The target is the BTB domain of Kelch-like protein 24a from Danio rerio.

Target sequence: TDVIISVQGREFPCHRAVLSACSSYFRAMFCNDHRESREMVVEINGIQADAMDTFLQYVYTGRACITT

Starting nanobody, numbered sequentially along the chain: EVQLVESGGGLVQAGGSLRLFCAASGFTISNHNVAWLRQAPGKRREWVAYIDVNGIKAYADSVRDRFTISRDNAKNTVSLQMNSLKPEDTAIYFCAATPHYELGNIQDDDSYDHWGQGTQVTVSS

Every structure and binding effect described here is computed rather than measured.

## Position 56 in CDR2

How does I56N affect the starting nanobody? The candidate is predicted to outperform it and becomes the incumbent, the best design so far. Binder Ile56 rests against target Tyr25 and Ile44. Asparagine keeps the Ile44 contact and trades the other for a hydrogen bond to the backbone of target Asn45. That bond may explain the gain, which comes despite a lost salt bridge between binder Arg44 and target Glu36.

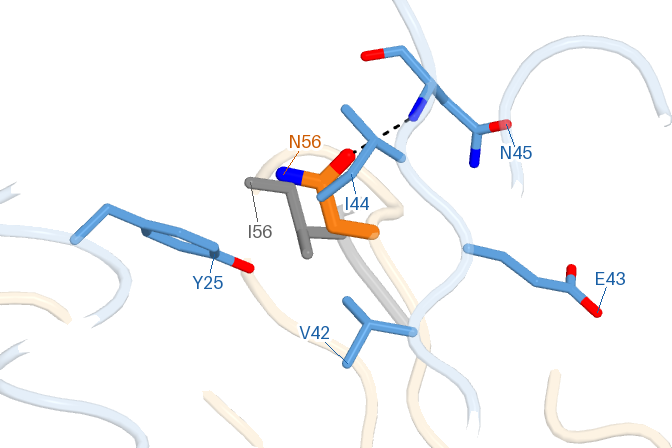
I56N, with the old side chain in gray, the new one in orange, and target residues including Tyr25, Ile44 and Asn45 in blue. In every panel, a dashed line is a polar contact in that particular model; the text goes by what most predictions agree on, which may be fewer bonds.

## Position 105 in CDR3

Could N105F cost the binder some of its grip? Yes, the predicted grip loosens sharply. Binder Asn105 lies against target Phe30 and hydrogen-bonds to the backbone of Phe30 and Cys31. A phenyl ring cannot make those bonds, a plausible cause, though the candidate has no reliable bound structure to inspect.

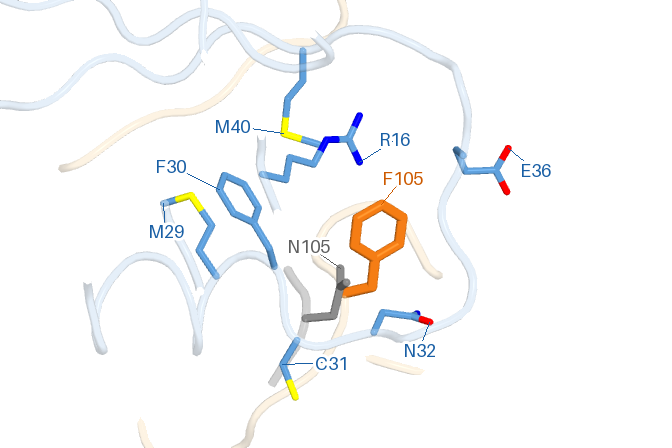
N105F near target Met29, Phe30 and Cys31.

## Positions 54 and 105

With N54L and N105Y together, would you call the binder stronger or weaker? Much weaker, by prediction. In the incumbent, CDR2 Asn54 only grazes target Asn45, while Asn105 bonds to the target backbone. Suspicion therefore falls on the tyrosine, but the mutations come together and the candidate cannot be placed with confidence.

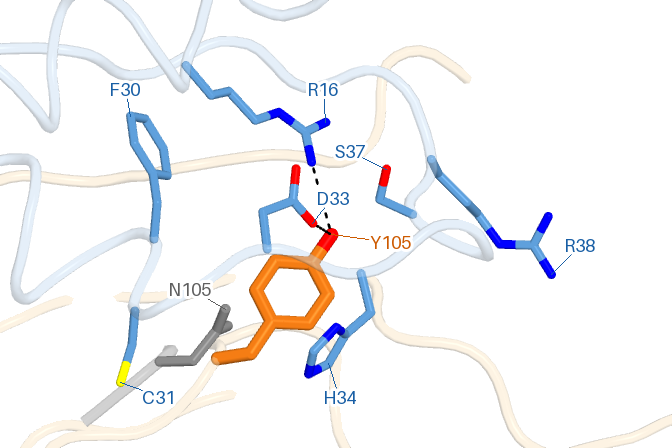
N105Y near target Phe30, Cys31 and Asp33.

## Position 52 in CDR2

Is binding better after D52A, or not? It is predicted to be worse. Binder Asp52 hydrogen-bonds to target Tyr25, whereas alanine makes no lasting contact. Binder Asn56 picks up a bond to Tyr25, but this apparently does not make up for the missing carboxylate.

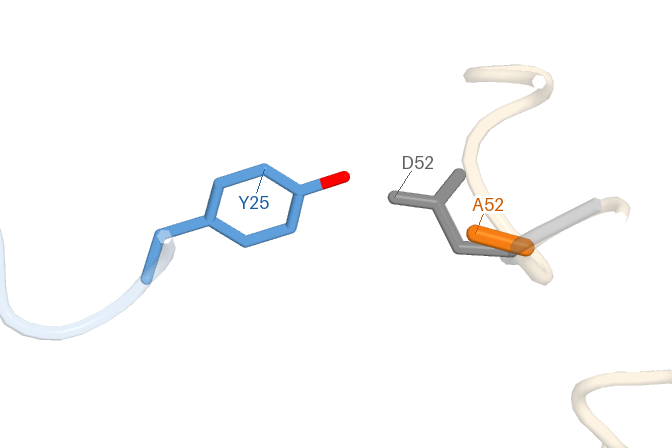
D52A beside target Tyr25.

## Position 59 in CDR2

Is the Y59W candidate a stronger binder than the incumbent? No, it is modelled as weaker. Both residues pair backbone to backbone with target Val41 and lean on Glu43, and binder Lys57 even gains packing against Glu43. The contacts do not explain this loss.

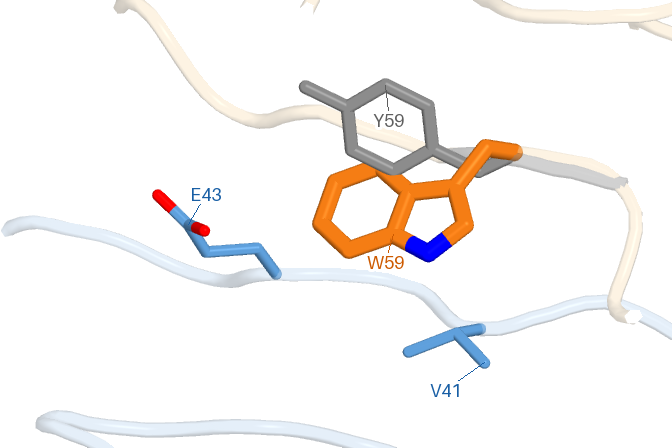
Y59W beside target Val41 and Glu43.

## Leucine at 52

How does D52L stack up against the incumbent? Far behind in predicted binding, with no dependable placement on the target. Leucine is close to aspartate in size but, like alanine, cannot hydrogen-bond to target Tyr25 through its side chain. The two results suggest that polarity matters here more than filling space.

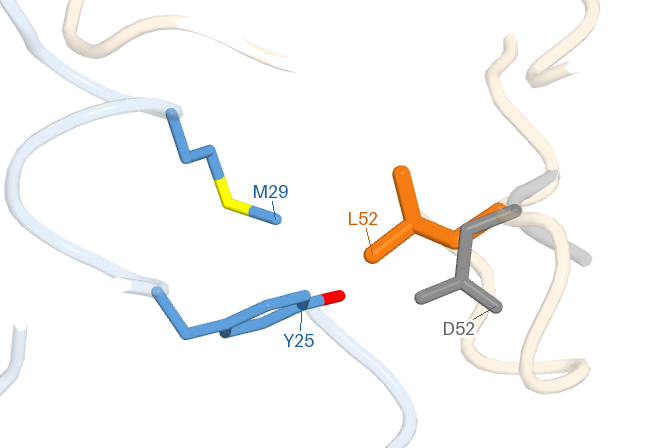
D52L laid onto the earlier design's pose, with target Tyr25 and Met29.

## Position 103 in CDR3

What does L103M do to this binder? The candidate is expected to outperform the incumbent, and the mutation is kept alongside I56N. Binder Leu103 touches target Ala28, while methionine also reaches Tyr25 and Met29. Its longer, flexible chain seems to fit this helical surface better. Elsewhere, binder Asn54 gains a backbone hydrogen bond with target Asn45, and binder Asn105 loses its bond to target Phe30.

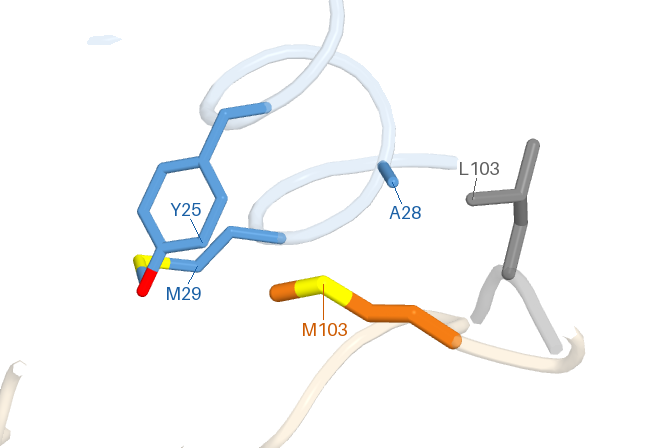
L103M with target Tyr25, Ala28 and Met29.

## Positions 55 and 101

Could G55L with Y101E loosen the grip? No, the computed grip tightens, and both mutations are carried forward. In CDR2, Gly55 hardly reaches target Asn45, whereas leucine settles against it. CDR3 position 101 makes no steady contact as either tyrosine or glutamate. The new packing is the visible explanation, but neither mutation is tested alone, so the credit belongs to the pair.

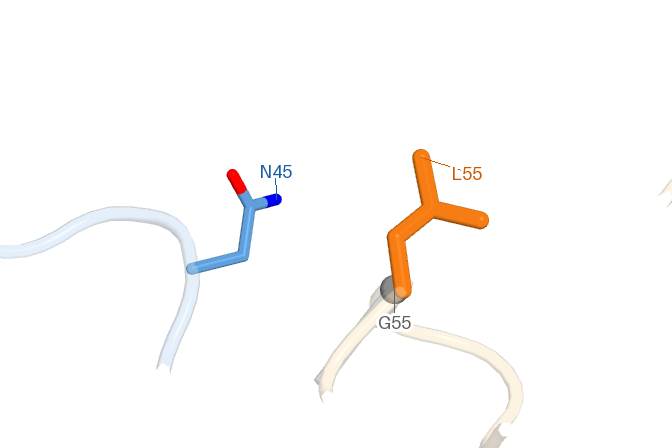
G55L beside target Asn45.

## Position 106 in CDR3

Would I106S make a stronger or a weaker binder? A far weaker one is expected, and no trustworthy complex emerges. Binder Ile106 pairs its backbone with target Met29 and nestles against Met29 and Met40. Small, polar serine probably cannot replace that hydrophobic contact.

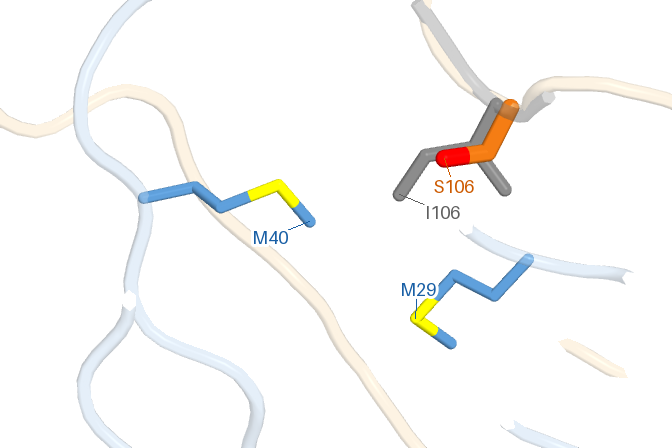
I106S with target Met29 and Met40.

## Leucine at 56

Does binding improve after N56L? No, it is predicted to be much worse. Binder Asn56 by now touches target Tyr25 as well as Ile44. Leucine adds packing on Met29 and Val42 but gives up the bond to the Asn45 backbone. Binder Asn54 also loses its bond to target Asn45, and binder Met103 leaves target Ala28. Extra hydrophobic contact apparently cannot repay such losses.

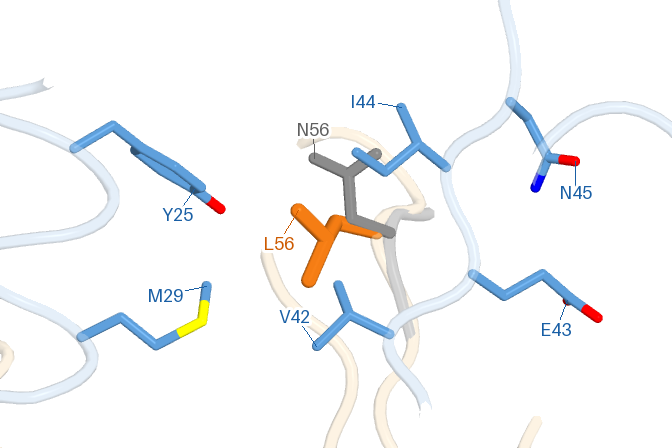
N56L among target Tyr25, Met29, Val42, Ile44 and Asn45.

## Positions 104 and 105

Is a candidate with G104M and N105Y stronger than the incumbent? No, it is modelled as far weaker. Binder position 104 only skims the target before and after. The incumbent's Asn105 hydrogen-bonds to target Asp33 and the backbones of Ala28 and Cys31, and tyrosine exchanges these bonds for packing alone, on Phe30 and Cys31. Losing glycine's flexibility may also hurt, and the effects cannot be separated.

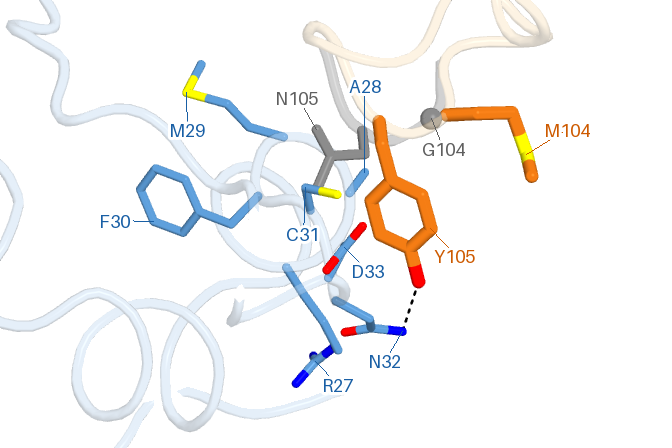
G104M and N105Y along target Arg27 to Asp33.

## Positions 103 and 107

Where does M103L with Q107D stand against the incumbent? Far behind, by prediction. Leucine at 103 again touches only target Ala28. CDR3 Gln107 lies against target Ser37, Arg38 and Met40 and bonds to the Arg38 backbone, whereas the shorter aspartate scarcely reaches the surface. Binder Glu46 and Trp47 each lose a contact with target Arg38 too. Either mutation could contribute.

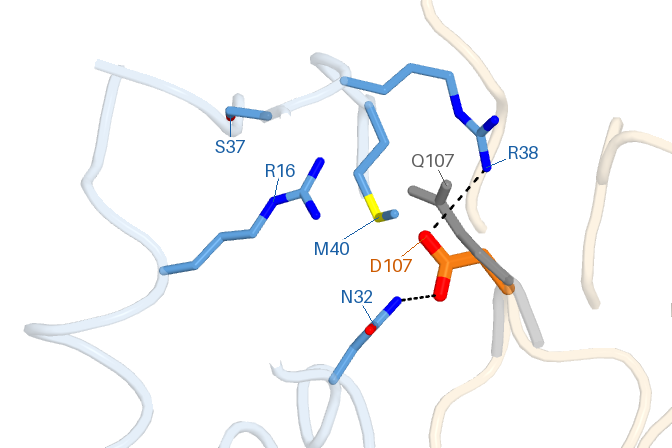
Q107D near target Arg16, Ser37, Arg38 and Met40.

## Aspartate at 104

How does G104D affect this binder? The candidate is predicted to underperform the incumbent by a wide margin. Like glycine, aspartate only brushes the target around Ala28 and Cys31, but neighbouring binder Met103 loses its contact with target Met29. The direct contacts explain little, so perhaps CDR3 needs glycine to adopt its shape.

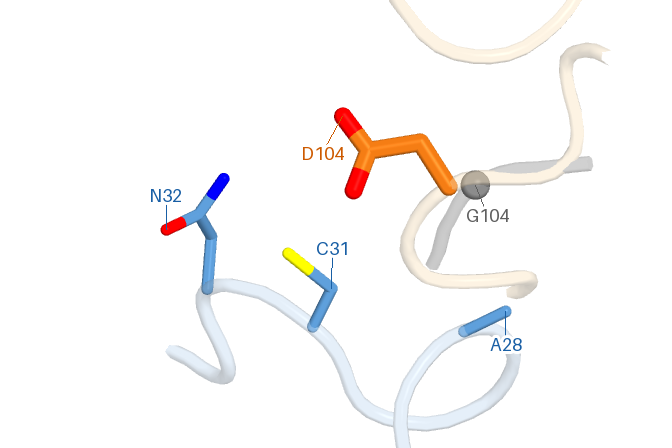
G104D near target Ala28, Cys31 and Asn32.

## Phenylalanine at 105

Could N105F cost the present incumbent some of its grip? Yes, the computed grip loosens. This time the complex can be examined: Phe105 keeps the backbone pairing with target Ala28 and rests on Phe30, Cys31 and Ser37. Asparagine's hydrogen bonds to target Cys31 and Asp33 are gone, however, and the ring seems a poor exchange for them.

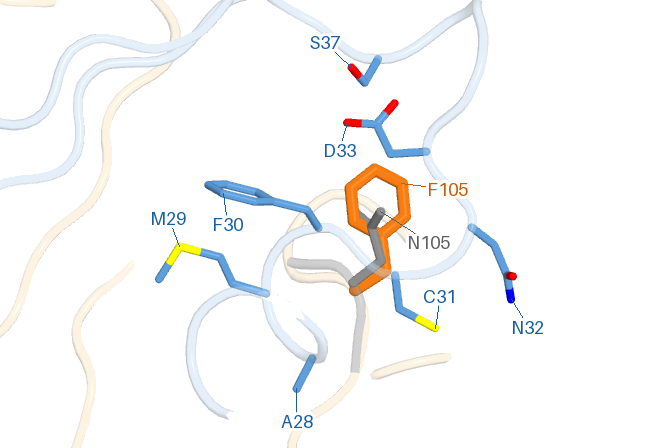
N105F among target Ala28, Phe30, Cys31, Asp33 and Ser37.

## Position 57 in CDR2

With K57E, would you call the binder stronger or weaker? Weaker, as modelled. The backbone pairing with target Glu43 survives, but the mutation puts a negative charge beside that glutamate, and binder Tyr59 stops leaning on it. Repulsion is the likely cause.

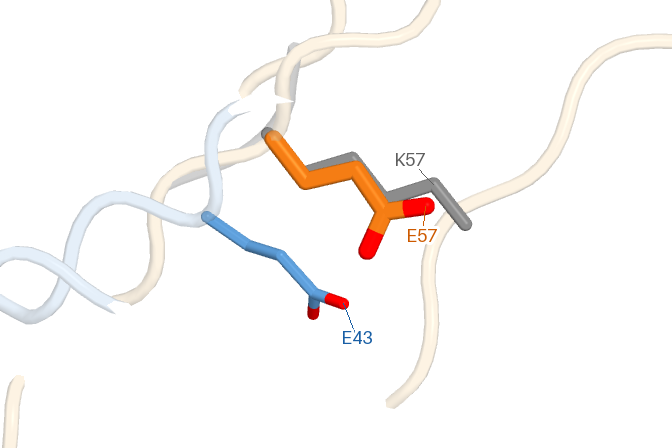
K57E beside target Glu43.

## Positions 56 and 103

Is binding better after N56V and M103W, or not? It is predicted to be far worse. Tryptophan touches the same target residues as methionine. Valine keeps target Tyr25 but loses Ile44 and the bond to the Asn45 backbone. Binder Asn54 also loses its bond to Asn45, while binder Leu55 swaps its packing there for a backbone bond. That points toward position 56, though tryptophan's bulk cannot be ruled out.

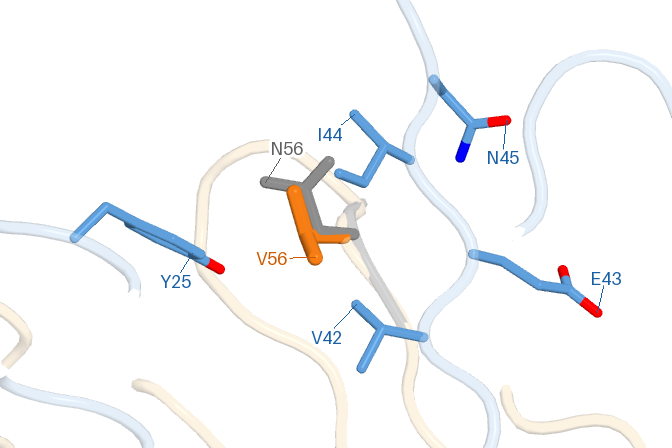
N56V with target Tyr25, Ile44 and Asn45.

## What the target wants

The best design carries G55L, I56N, Y101E and L103M. It is predicted to bind far better than the start, with moderate confidence in the modelled interface.

Final sequence: EVQLVESGGGLVQAGGSLRLFCAASGFTISNHNVAWLRQAPGKRREWVAYIDVNLNKAYADSVRDRFTISRDNAKNTVSLQMNSLKPEDTAIYFCAATPHEEMGNIQDDDSYDHWGQGTQVTVSS

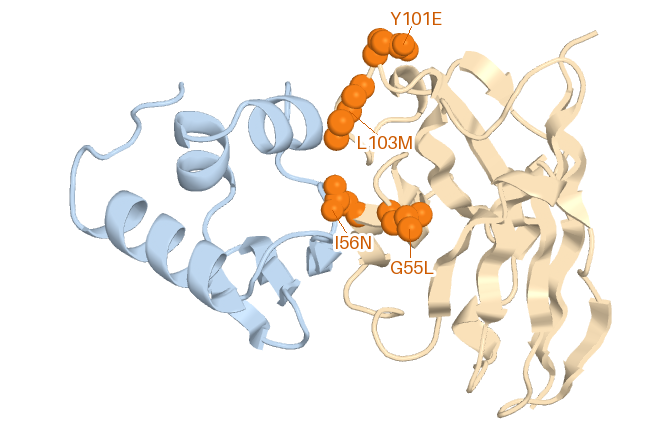
The final complex, with the target in pale blue, the binder in pale orange, and the side chains changed by G55L, I56N, Y101E and L103M as orange spheres.

The predictions favor a binder whose Lys57, Tyr59 and Asp61 pair their backbones with target Glu43, Val41 and Glu39, supported by framework salt bridges from Glu46 to target Arg38 and from Arg64 to target Glu11. They favor hydrophobic side chains around target Met29: flexible methionine at binder position 103 and isoleucine at 106. Leucine at 55 is favored in company with glutamate at 101.

Elsewhere they prefer hydrogen-bonding side chains: binder Asp52 for target Tyr25, Asn56 for the target's Asn45 backbone, Asn105 for target Cys31 and Asp33, and, less certainly, Gln107 for the target's Arg38 backbone. They disfavor nonpolar replacements at binder positions 52 and 56, aromatic rings at 105, serine at 106, tryptophan at 59, a negative charge at 57, and the replacements tried for Gly104.